Designing a nanobody against a Vagococcus fluvialis protein

The target is a saccharopine dehydrogenase NADP-binding domain-containing protein from Vagococcus fluvialis.

Target sequence: MKNKLLIIGGHGAVGSIILKDLIRKGIPESKIVIAGRNKEKMAAFIKKEKLAIDYLTLDIHQPVDKEVLKDIRMILMCIDQVGTEFVSELINLKIDYVDIYS

Starting nanobody, numbered sequentially: EVQLVESGGGVVQPGGSLRLSCVASRITVSTTGMAWYRQTPGNQRDWLATIFRNGDTVYADSVKGRFTVSRDNAKNTVYLQMNSLRPEDTALYYCRDLNTDYWGQGTLVTVSS

In silico complex, binder last:
């Protein structure tokens, strides 16, 4: 079921601000997942913020496992590096994509 | 609809142990994160522990070292092992699926001499 928002870098400086703002504006935590390379930092962030969200370990510069993204409707990119192959894969999967860094 | 049924609560003396169970239906526990909460009358539910989709765990400082969350995929069940129980652990205990806003009915734990 494609109903989740994935925030890549959601535990980072910019991503955390956006995540908290979305929750404050009424987006349920059950609709939000964060992703990044460092699972320890993501788990620590979730604990610190007492969030009821899961995380995905994901490196955008490696081939993506499509099964991992099967429930994702939209990706917010909150890190400054994007591989062209990753974005092309999102188009093929019909996943909406927003990059805050351009 | 996702259903979560907590069990294993009871009355135990301080220093005792209990193992709570959360049996899930309509979801597979290995594909979602699961969390435990507790609630005393007049207060909001307090987060205790999370087991993430990948099996990693985090604990609230108040229970770290005393409580252990685990998962049995064959039984589609998440557990909370509670050791060194204290009177302040008396509460209604709930499990939660991180993919939904559903809560179980809770299971009551009373720690009393």
């Amino acid at each position: 079921m494609k109903n989740k928002l994935l925030i890549i870098g959601g535990h980072g400086a910019v991503g955390s601000i956006i995540l908290k703002d979305l929750i404050r504006k009424g987006i349920p935590e059950s609709k939000i997942v964060i992703a990044g390379r460092n699972k320890e930092k993501m788990a620590a962030f979730i604990k610190k913020e007492k969030l009821a969200i899961d995380y995905l370990t994901l490196d955008i510069h490696q081939p993506v496992d499509k099964e991992v993204l099967k429930d994702i409707r939209m990706i917010l990119m909150c890190i400054d590096q994007v591989g062209t192959e990753f974005v092309s894969e999102l188009i093929n999967l019909k996943i909406d994509y927003v990059d805050i860094y351009s | 609809e996702v259903q979560l049924v907590e069990s294993g609560g009871g009355v135990v003396q301080p220093g005792g142990s209990l193992r709570l169970s959360c049996v899930a239906s309509r979801i597979t526990v290995s594909t979602t994160g699961m969390a435990w909460y507790r609630q005393t009358p007049g207060n909001q539910r307090d987060w205790l522990a999370t087991i993430f989709r990948n099996g990693d765990t985090v604990y609230a400082d108040s229970v770290k070292g005393r409580f252990t969350v685990s998962r049995d995929n064959a039984k589609n069940t998440v557990y909370l092992q509670m050791n060194s129980l204290r009177p302040e652990d008396t509460a209604l205990y709930y499990c939660r699926d991180l993919n939904t806003d559903y809560w179980g009915q809770g299971t009551l734990v009373t720690v009393s001499s």

All structures and binding outcomes here are computer predictions, not laboratory measurements.

1. After swapping the binder's Thr100 to Tyr in CDR3, how does it compare with the starting design? Result: It is predicted to bind better and becomes the current lead. Both side chains only graze the target's Ser30, so the contacts do not explain the gain.

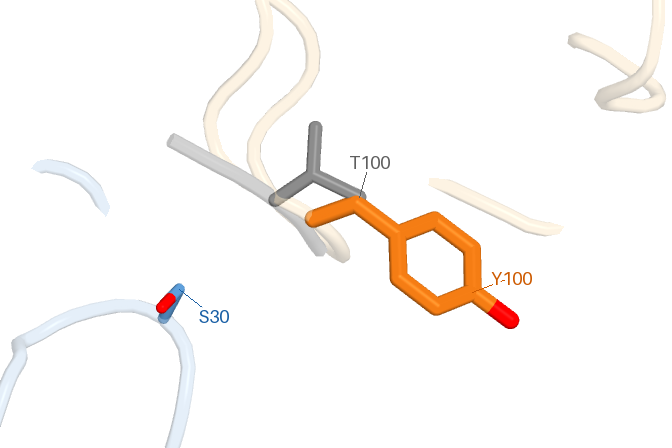
Thr100 to Tyr beside target Ser30, with the old side chain gray, the new one orange and target residues blue. Throughout, dashed lines are the polar contacts of just the one model drawn; the text counts only contacts that most of the models share.

2. Does swapping Phe52 to Leu in CDR2 raise, lower or preserve binding? Result: It lowers predicted binding sharply, and the lead stands. Phe52 rests against the target's Ala43, Ile46, Asp54 and Tyr55, whereas the leucine design cannot be placed reliably. Leucine is also hydrophobic, but probably cannot replace the broad, flat ring.

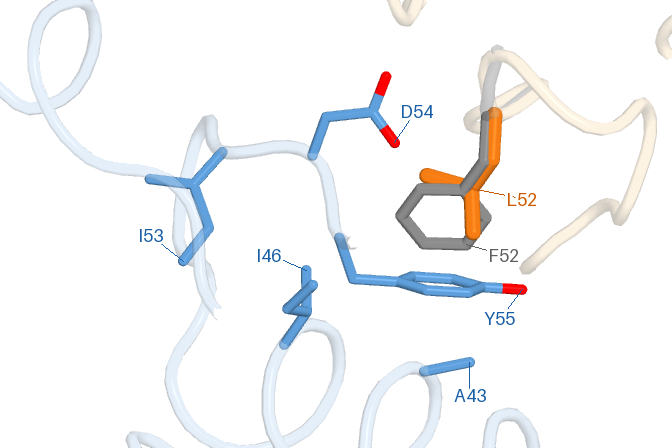
Phe52 to Leu, laid onto the earlier pose, with target Ile46, Asp54 and Tyr55.

3. Should we worry about swapping Gly33 to Ile in CDR1 together with Phe52 to Trp? Result: Yes, binding is predicted to worsen greatly, and both swaps are dropped. In the lead, Gly33 makes a backbone hydrogen bond to the target's Asp54, which Phe52 also touches. The variant has no convincing pose. Both swaps add bulk, so crowding is plausible, but either could be responsible.

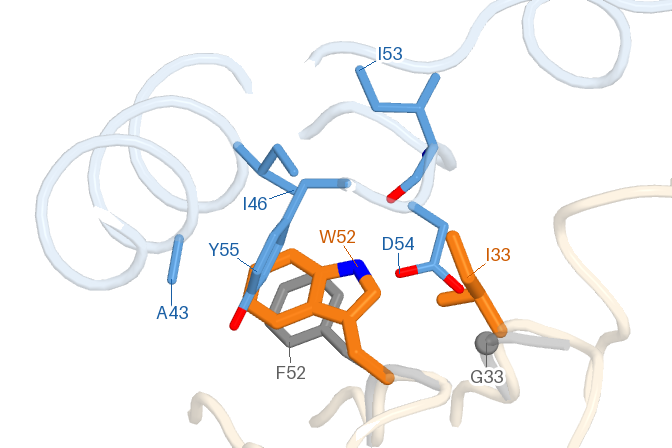
Gly33 to Ile and Phe52 to Trp, laid onto the earlier pose, with target Ile46, Asp54 and Tyr55.

4. Suppose Phe52 to Tyr and Tyr100 to Phe were both present. Would this be a poorer binder? Result: Yes, a far poorer one by prediction, so the lead stays. No dependable pose emerges. A hydroxyl is added to the ring facing the target's Ile46 and Tyr55, and removed from the ring near its Ser30. Position 52 makes more contact and is the likelier cause, though the swaps are not separated.

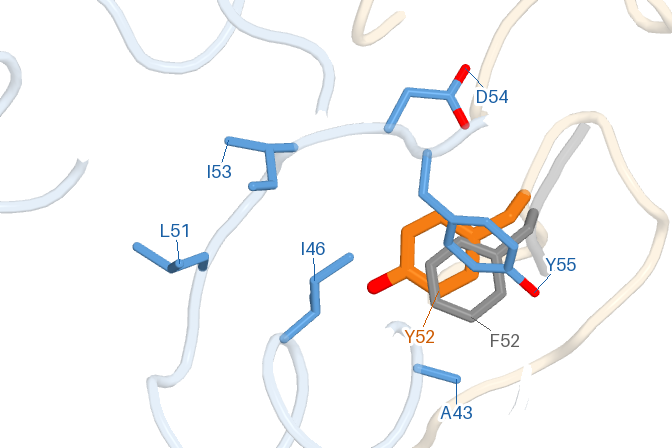
Phe52 to Tyr with target Ala43, Ile46, Asp54 and Tyr55.

5. Does swapping Arg96 to Tyr in CDR3 compromise binding relative to the current lead? Result: Yes, severely in the prediction, and Arg96 stays. The arginine only brushes the target's Ala52, yet without it the binder's placement becomes uncertain. So light a contact does not explain the loss; the arginine may support the loop's shape or supply useful charge.

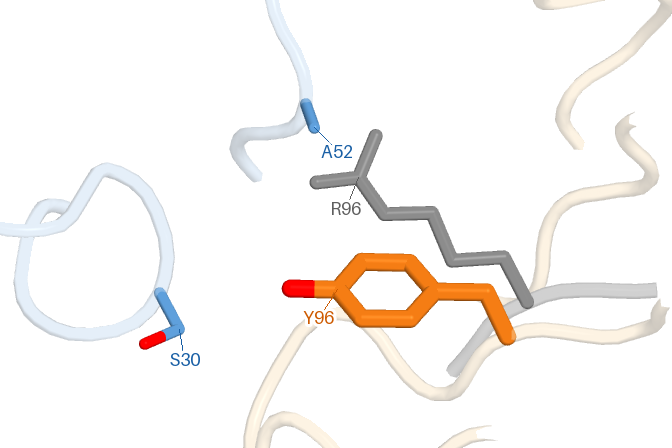
Arg96 to Tyr with target Ser30 and Ala52.

6. Imagine a design that differs from the current lead only by Val58 to Leu in CDR2. How would its affinity compare? Result: Its predicted affinity is higher, and it takes the lead. Valine lies against Ala43 on a target helix. Leucine keeps that contact and also reaches the target's Lys47, whose long hydrocarbon stem probably suits the longer hydrophobic side chain.

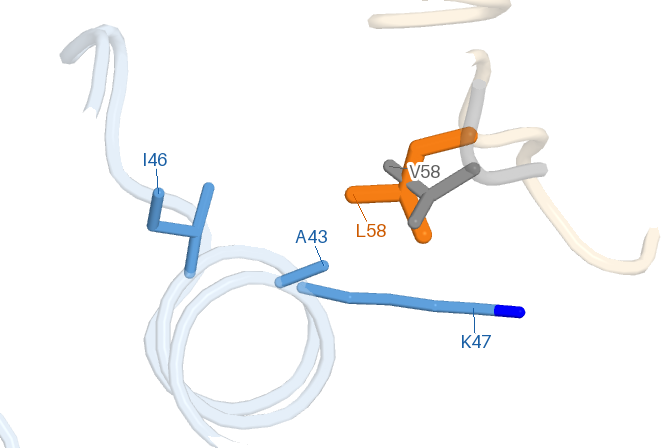
Val58 to Leu with target Ala43, Ile46 and Lys47.

7. Following a swap of Asp56 to Thr in CDR2, how does the binder compare with the current lead? Result: It is predicted to bind far worse and is set aside. Asp56 forms a salt bridge with the target's Lys39 and a hydrogen bond with its Tyr55. The threonine design finds no trustworthy pose, probably because a neutral hydroxyl cannot do the work of a carboxylate.

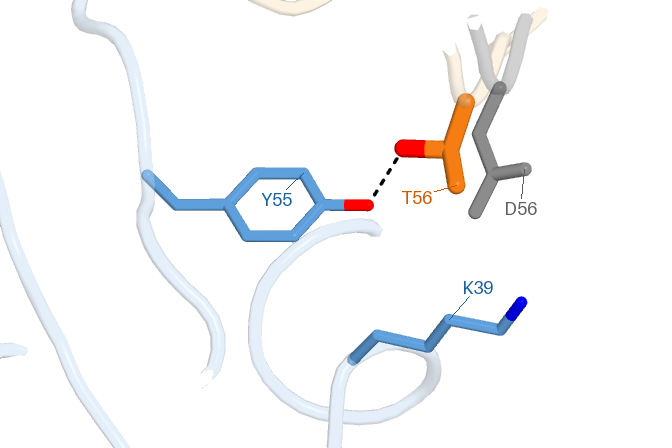
Asp56 to Thr with target Lys39 and Tyr55.

8. Do Leu98 to Tyr and Asn99 to Ser, together in CDR3, raise, lower or preserve binding? Result: They raise predicted binding, and both join the lead. Tyr98 covers the target's Ala52 and Ile53, as leucine did. Asn99 leaned against the target's Lys4 and made a backbone hydrogen bond to it, while serine only skims Lys4 and Ser30. The binder's Arg53 gains a salt bridge with target Asp71, though it also nears the like-charged Lys4. That bridge may help, but neither swap can be credited alone.

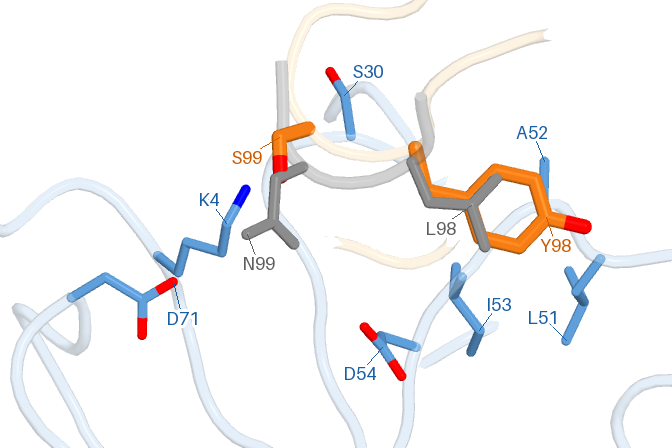
Leu98 to Tyr and Asn99 to Ser with target Lys4, Ser30, Ala52, Ile53 and Asp71.

9. Is swapping Thr32 to Ile in CDR1 a cause for concern? Result: Yes, binding is predicted to worsen, so Thr32 stays. Either residue makes only glancing contact with the target's Asp54, which leaves the decline unexplained. A polar side chain may simply suit this spot better.

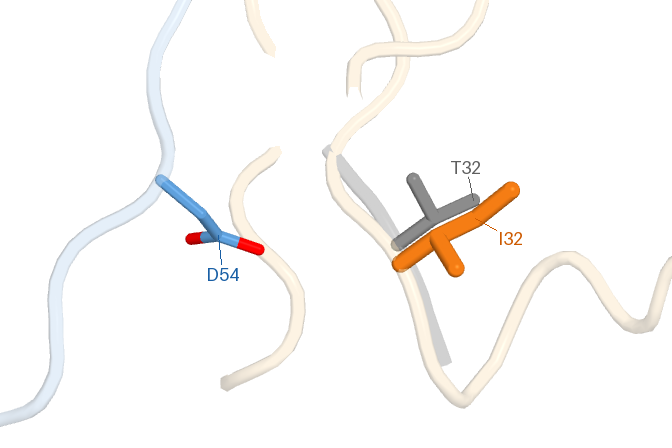
Thr32 to Ile with target Asp54.

10. Suppose CDR3 carried Arg96 to Ser and Ser99 to Asp. Would binding suffer? Result: Yes, heavily by prediction, and neither swap is kept. In the lead, Arg96 lightly touches the target's Glu29 and Ala52, and Ser99 its Lys4 and Ser30. The variant cannot be positioned with confidence. Both swaps make the loop more negative, which could be unfavorable near Glu29, but losing Arg96 might be enough, as in design 5.

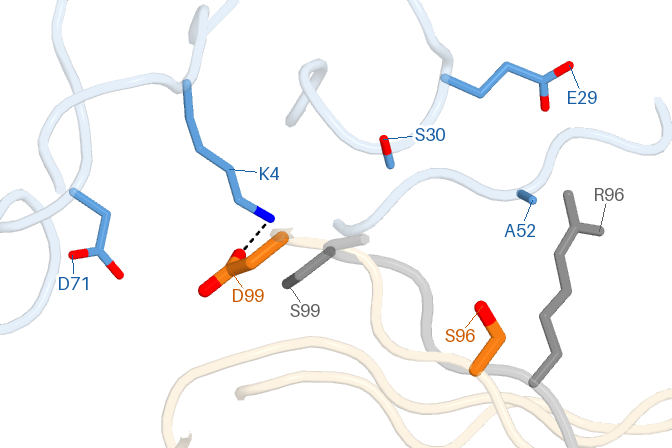
Arg96 to Ser and Ser99 to Asp with target Lys4, Glu29, Ser30 and Ala52.

11. Does swapping Asn54 to Gly in CDR2 compromise binding? Result: No, it is predicted to roughly match the lead, which is retained. The asparagine grazes the target's Tyr55 and Thr57, and glycine makes no lasting contact. The binder's Asp56 now also nestles against target Lys39, and its Arg53 no longer sits close to target Lys4. The asparagine side chain appears dispensable.

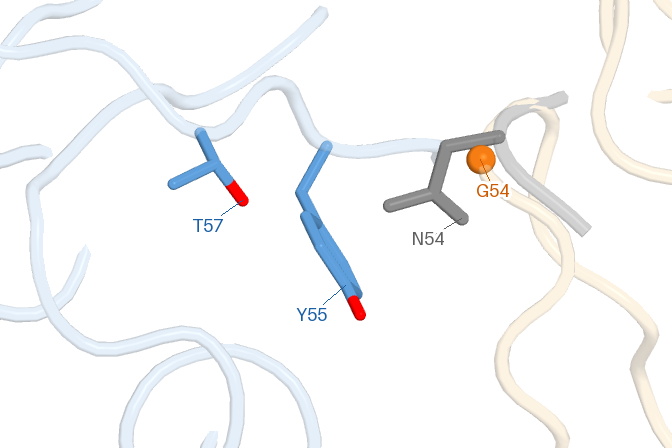
Asn54 to Gly with target Tyr55 and Thr57.

12. Imagine the current lead with Asp56 to Gly and Arg96 to Tyr. How would its affinity compare? Result: Predicted affinity is far lower, and the lead holds. No credible pose is found. Glycine removes the carboxylate that engages the target's Lys39 and Tyr55, while tyrosine replaces the positive charge near its Glu29. Each position was already sensitive alone, so both may contribute.

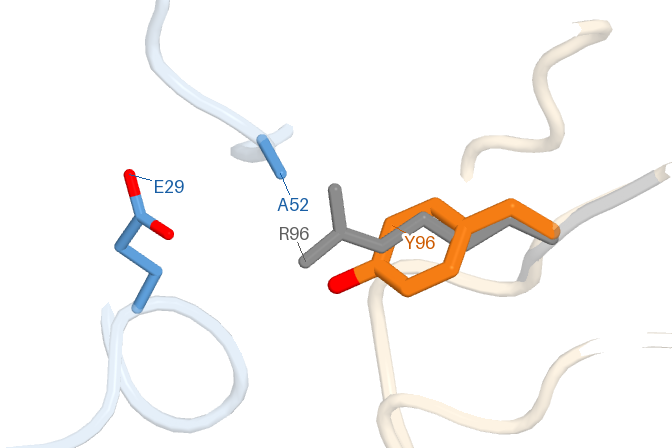
Arg96 to Tyr, laid onto the earlier pose, with target Glu29 and Ala52.

13. With Gly33 to Tyr and Ser99 to Tyr, how does the binder compare with the current lead? Result: It is predicted to bind much worse, and both swaps are discarded. Large rings replace small residues beside the target's Asp54 and Lys4, and the pose becomes unreliable. There may be too little room, although the pair cannot show at which site.

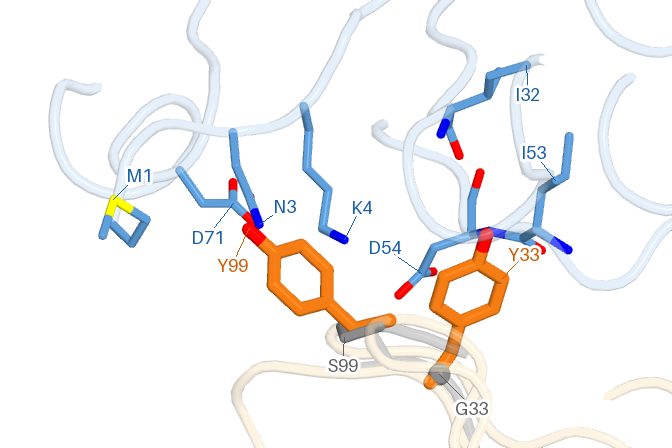
Gly33 to Tyr and Ser99 to Tyr, laid onto the earlier pose, with target Lys4, Ile53 and Asp54.

14. Does combining Gly33 to Ala with Asn54 to Gly raise, lower or preserve binding? Result: It raises predicted binding, giving a new lead with both swaps. Ala33 keeps the backbone hydrogen bond to the target's Asp54 and now also presses against that residue. The changes around the binder's Gly54, Asp56 and Arg53 repeat those of design 11, and its Ser99 gains a backbone hydrogen bond to target Lys4. Since Asn54 to Gly alone was neutral, alanine probably supplies the gain, its methyl filling a small gap.

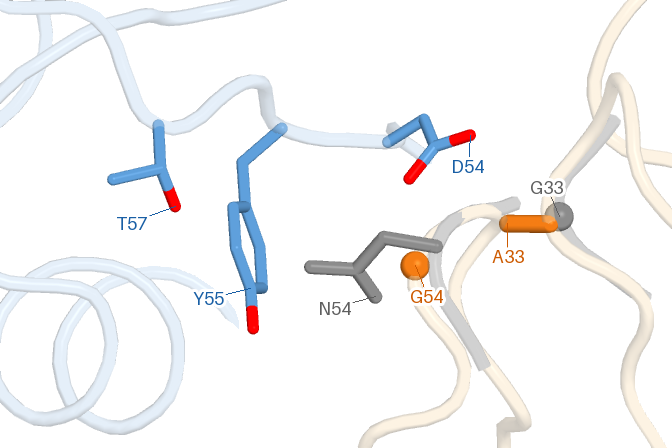
Gly33 to Ala and Asn54 to Gly with target Asp54, Tyr55 and Thr57.

15. Should we worry about swapping Tyr98 to Trp in CDR3? Result: Yes, binding is predicted to fall steeply, so Tyr98 remains. Tryptophan keeps tyrosine's contacts with the target's Ala52 and Ile53 and also reaches its Ile46. These contacts do not account for the drop, though the larger ring may fit awkwardly. Touching more of the target need not improve a design.

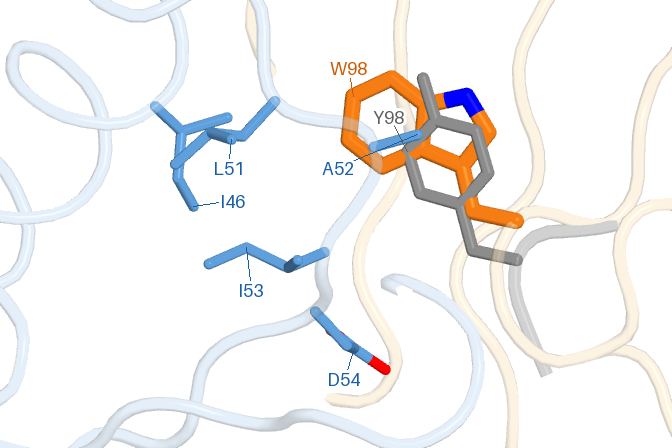
Tyr98 to Trp with target Ile46, Ala52 and Ile53.

16. Suppose Phe52 to Asp and Tyr98 to Leu were present. Would this be a poorer binder? Result: Yes, it is predicted to be poorer, and the lead is unchanged. The pose shifts. Asp52 gives up phenylalanine's contacts with the target's Ile46 and Asp54, lying against Tyr55 and Leu56 and hydrogen bonding to Thr57. Leu98 leaves the target's Ala52 and Ile53 for Tyr55. The binder's Trp47 loses target Lys47, and its Arg53 loses the backbone hydrogen bond to target Asp54. Leu98 was tolerated earlier, so a charge on a hydrophobic patch is the likelier, though unproven, cause.

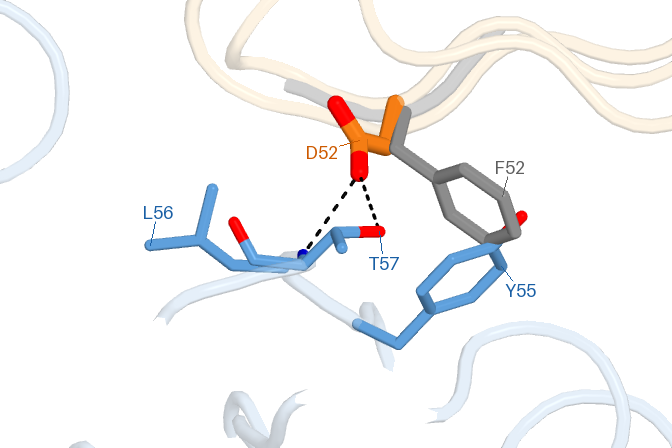
Phe52 to Asp, with the old binder laid onto the new pose, beside target Tyr55, Leu56 and Thr57.

The best overall is design 14, which has a confidently modelled interface and is predicted to bind far better than the start. It carries Gly33 to Ala, Asn54 to Gly, Val58 to Leu, Leu98 to Tyr, Asn99 to Ser and Thr100 to Tyr.

Final sequence: EVQLVESGGGVVQPGGSLRLSCVASRITVSTTAMAWYRQTPGNQRDWLATIFRGGDTLYADSVKGRFTVSRDNAKNTVYLQMNSLRPEDTALYYCRDYSYDYWGQGTLVTVSS

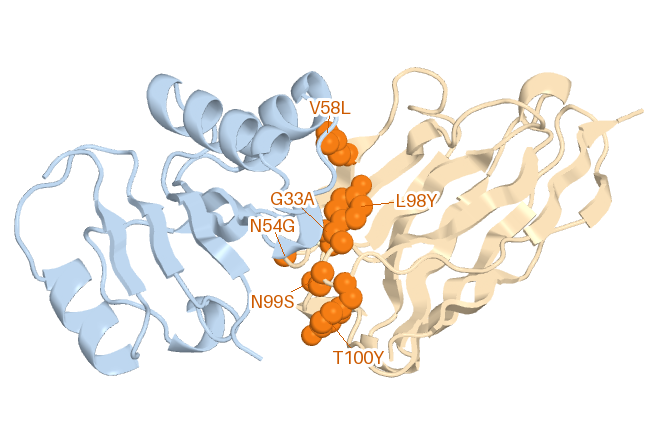
The final complex, with the target pale blue, the binder pale orange and side chains that differ from the start as orange spheres.

The predictions favor a binder that covers the target's Ala52 to Leu56 stretch and the neighboring helix. Binder position 52 wants phenylalanine against target Ile46, Asp54 and Tyr55, and position 56 wants aspartate for Lys39 and Tyr55. Alanine suits position 33, and leucine suits 58. Tyr98, paired with Ser99, serves the target's Ala52, Ile53 and Lys4. Arg53 bridges target Asp54 and Asp71, while Trp47, Tyr59 and Asp61 engage target Lys47, though these binder residues were never varied. Arg96, Thr32 and Tyr100 are favored despite little contact.

The predictions argue against replacing Phe52, Asp56 or Arg96, and against tryptophan at 98. Bulky residues at 33 and 99 also look risky, although they were tried only alongside other swaps.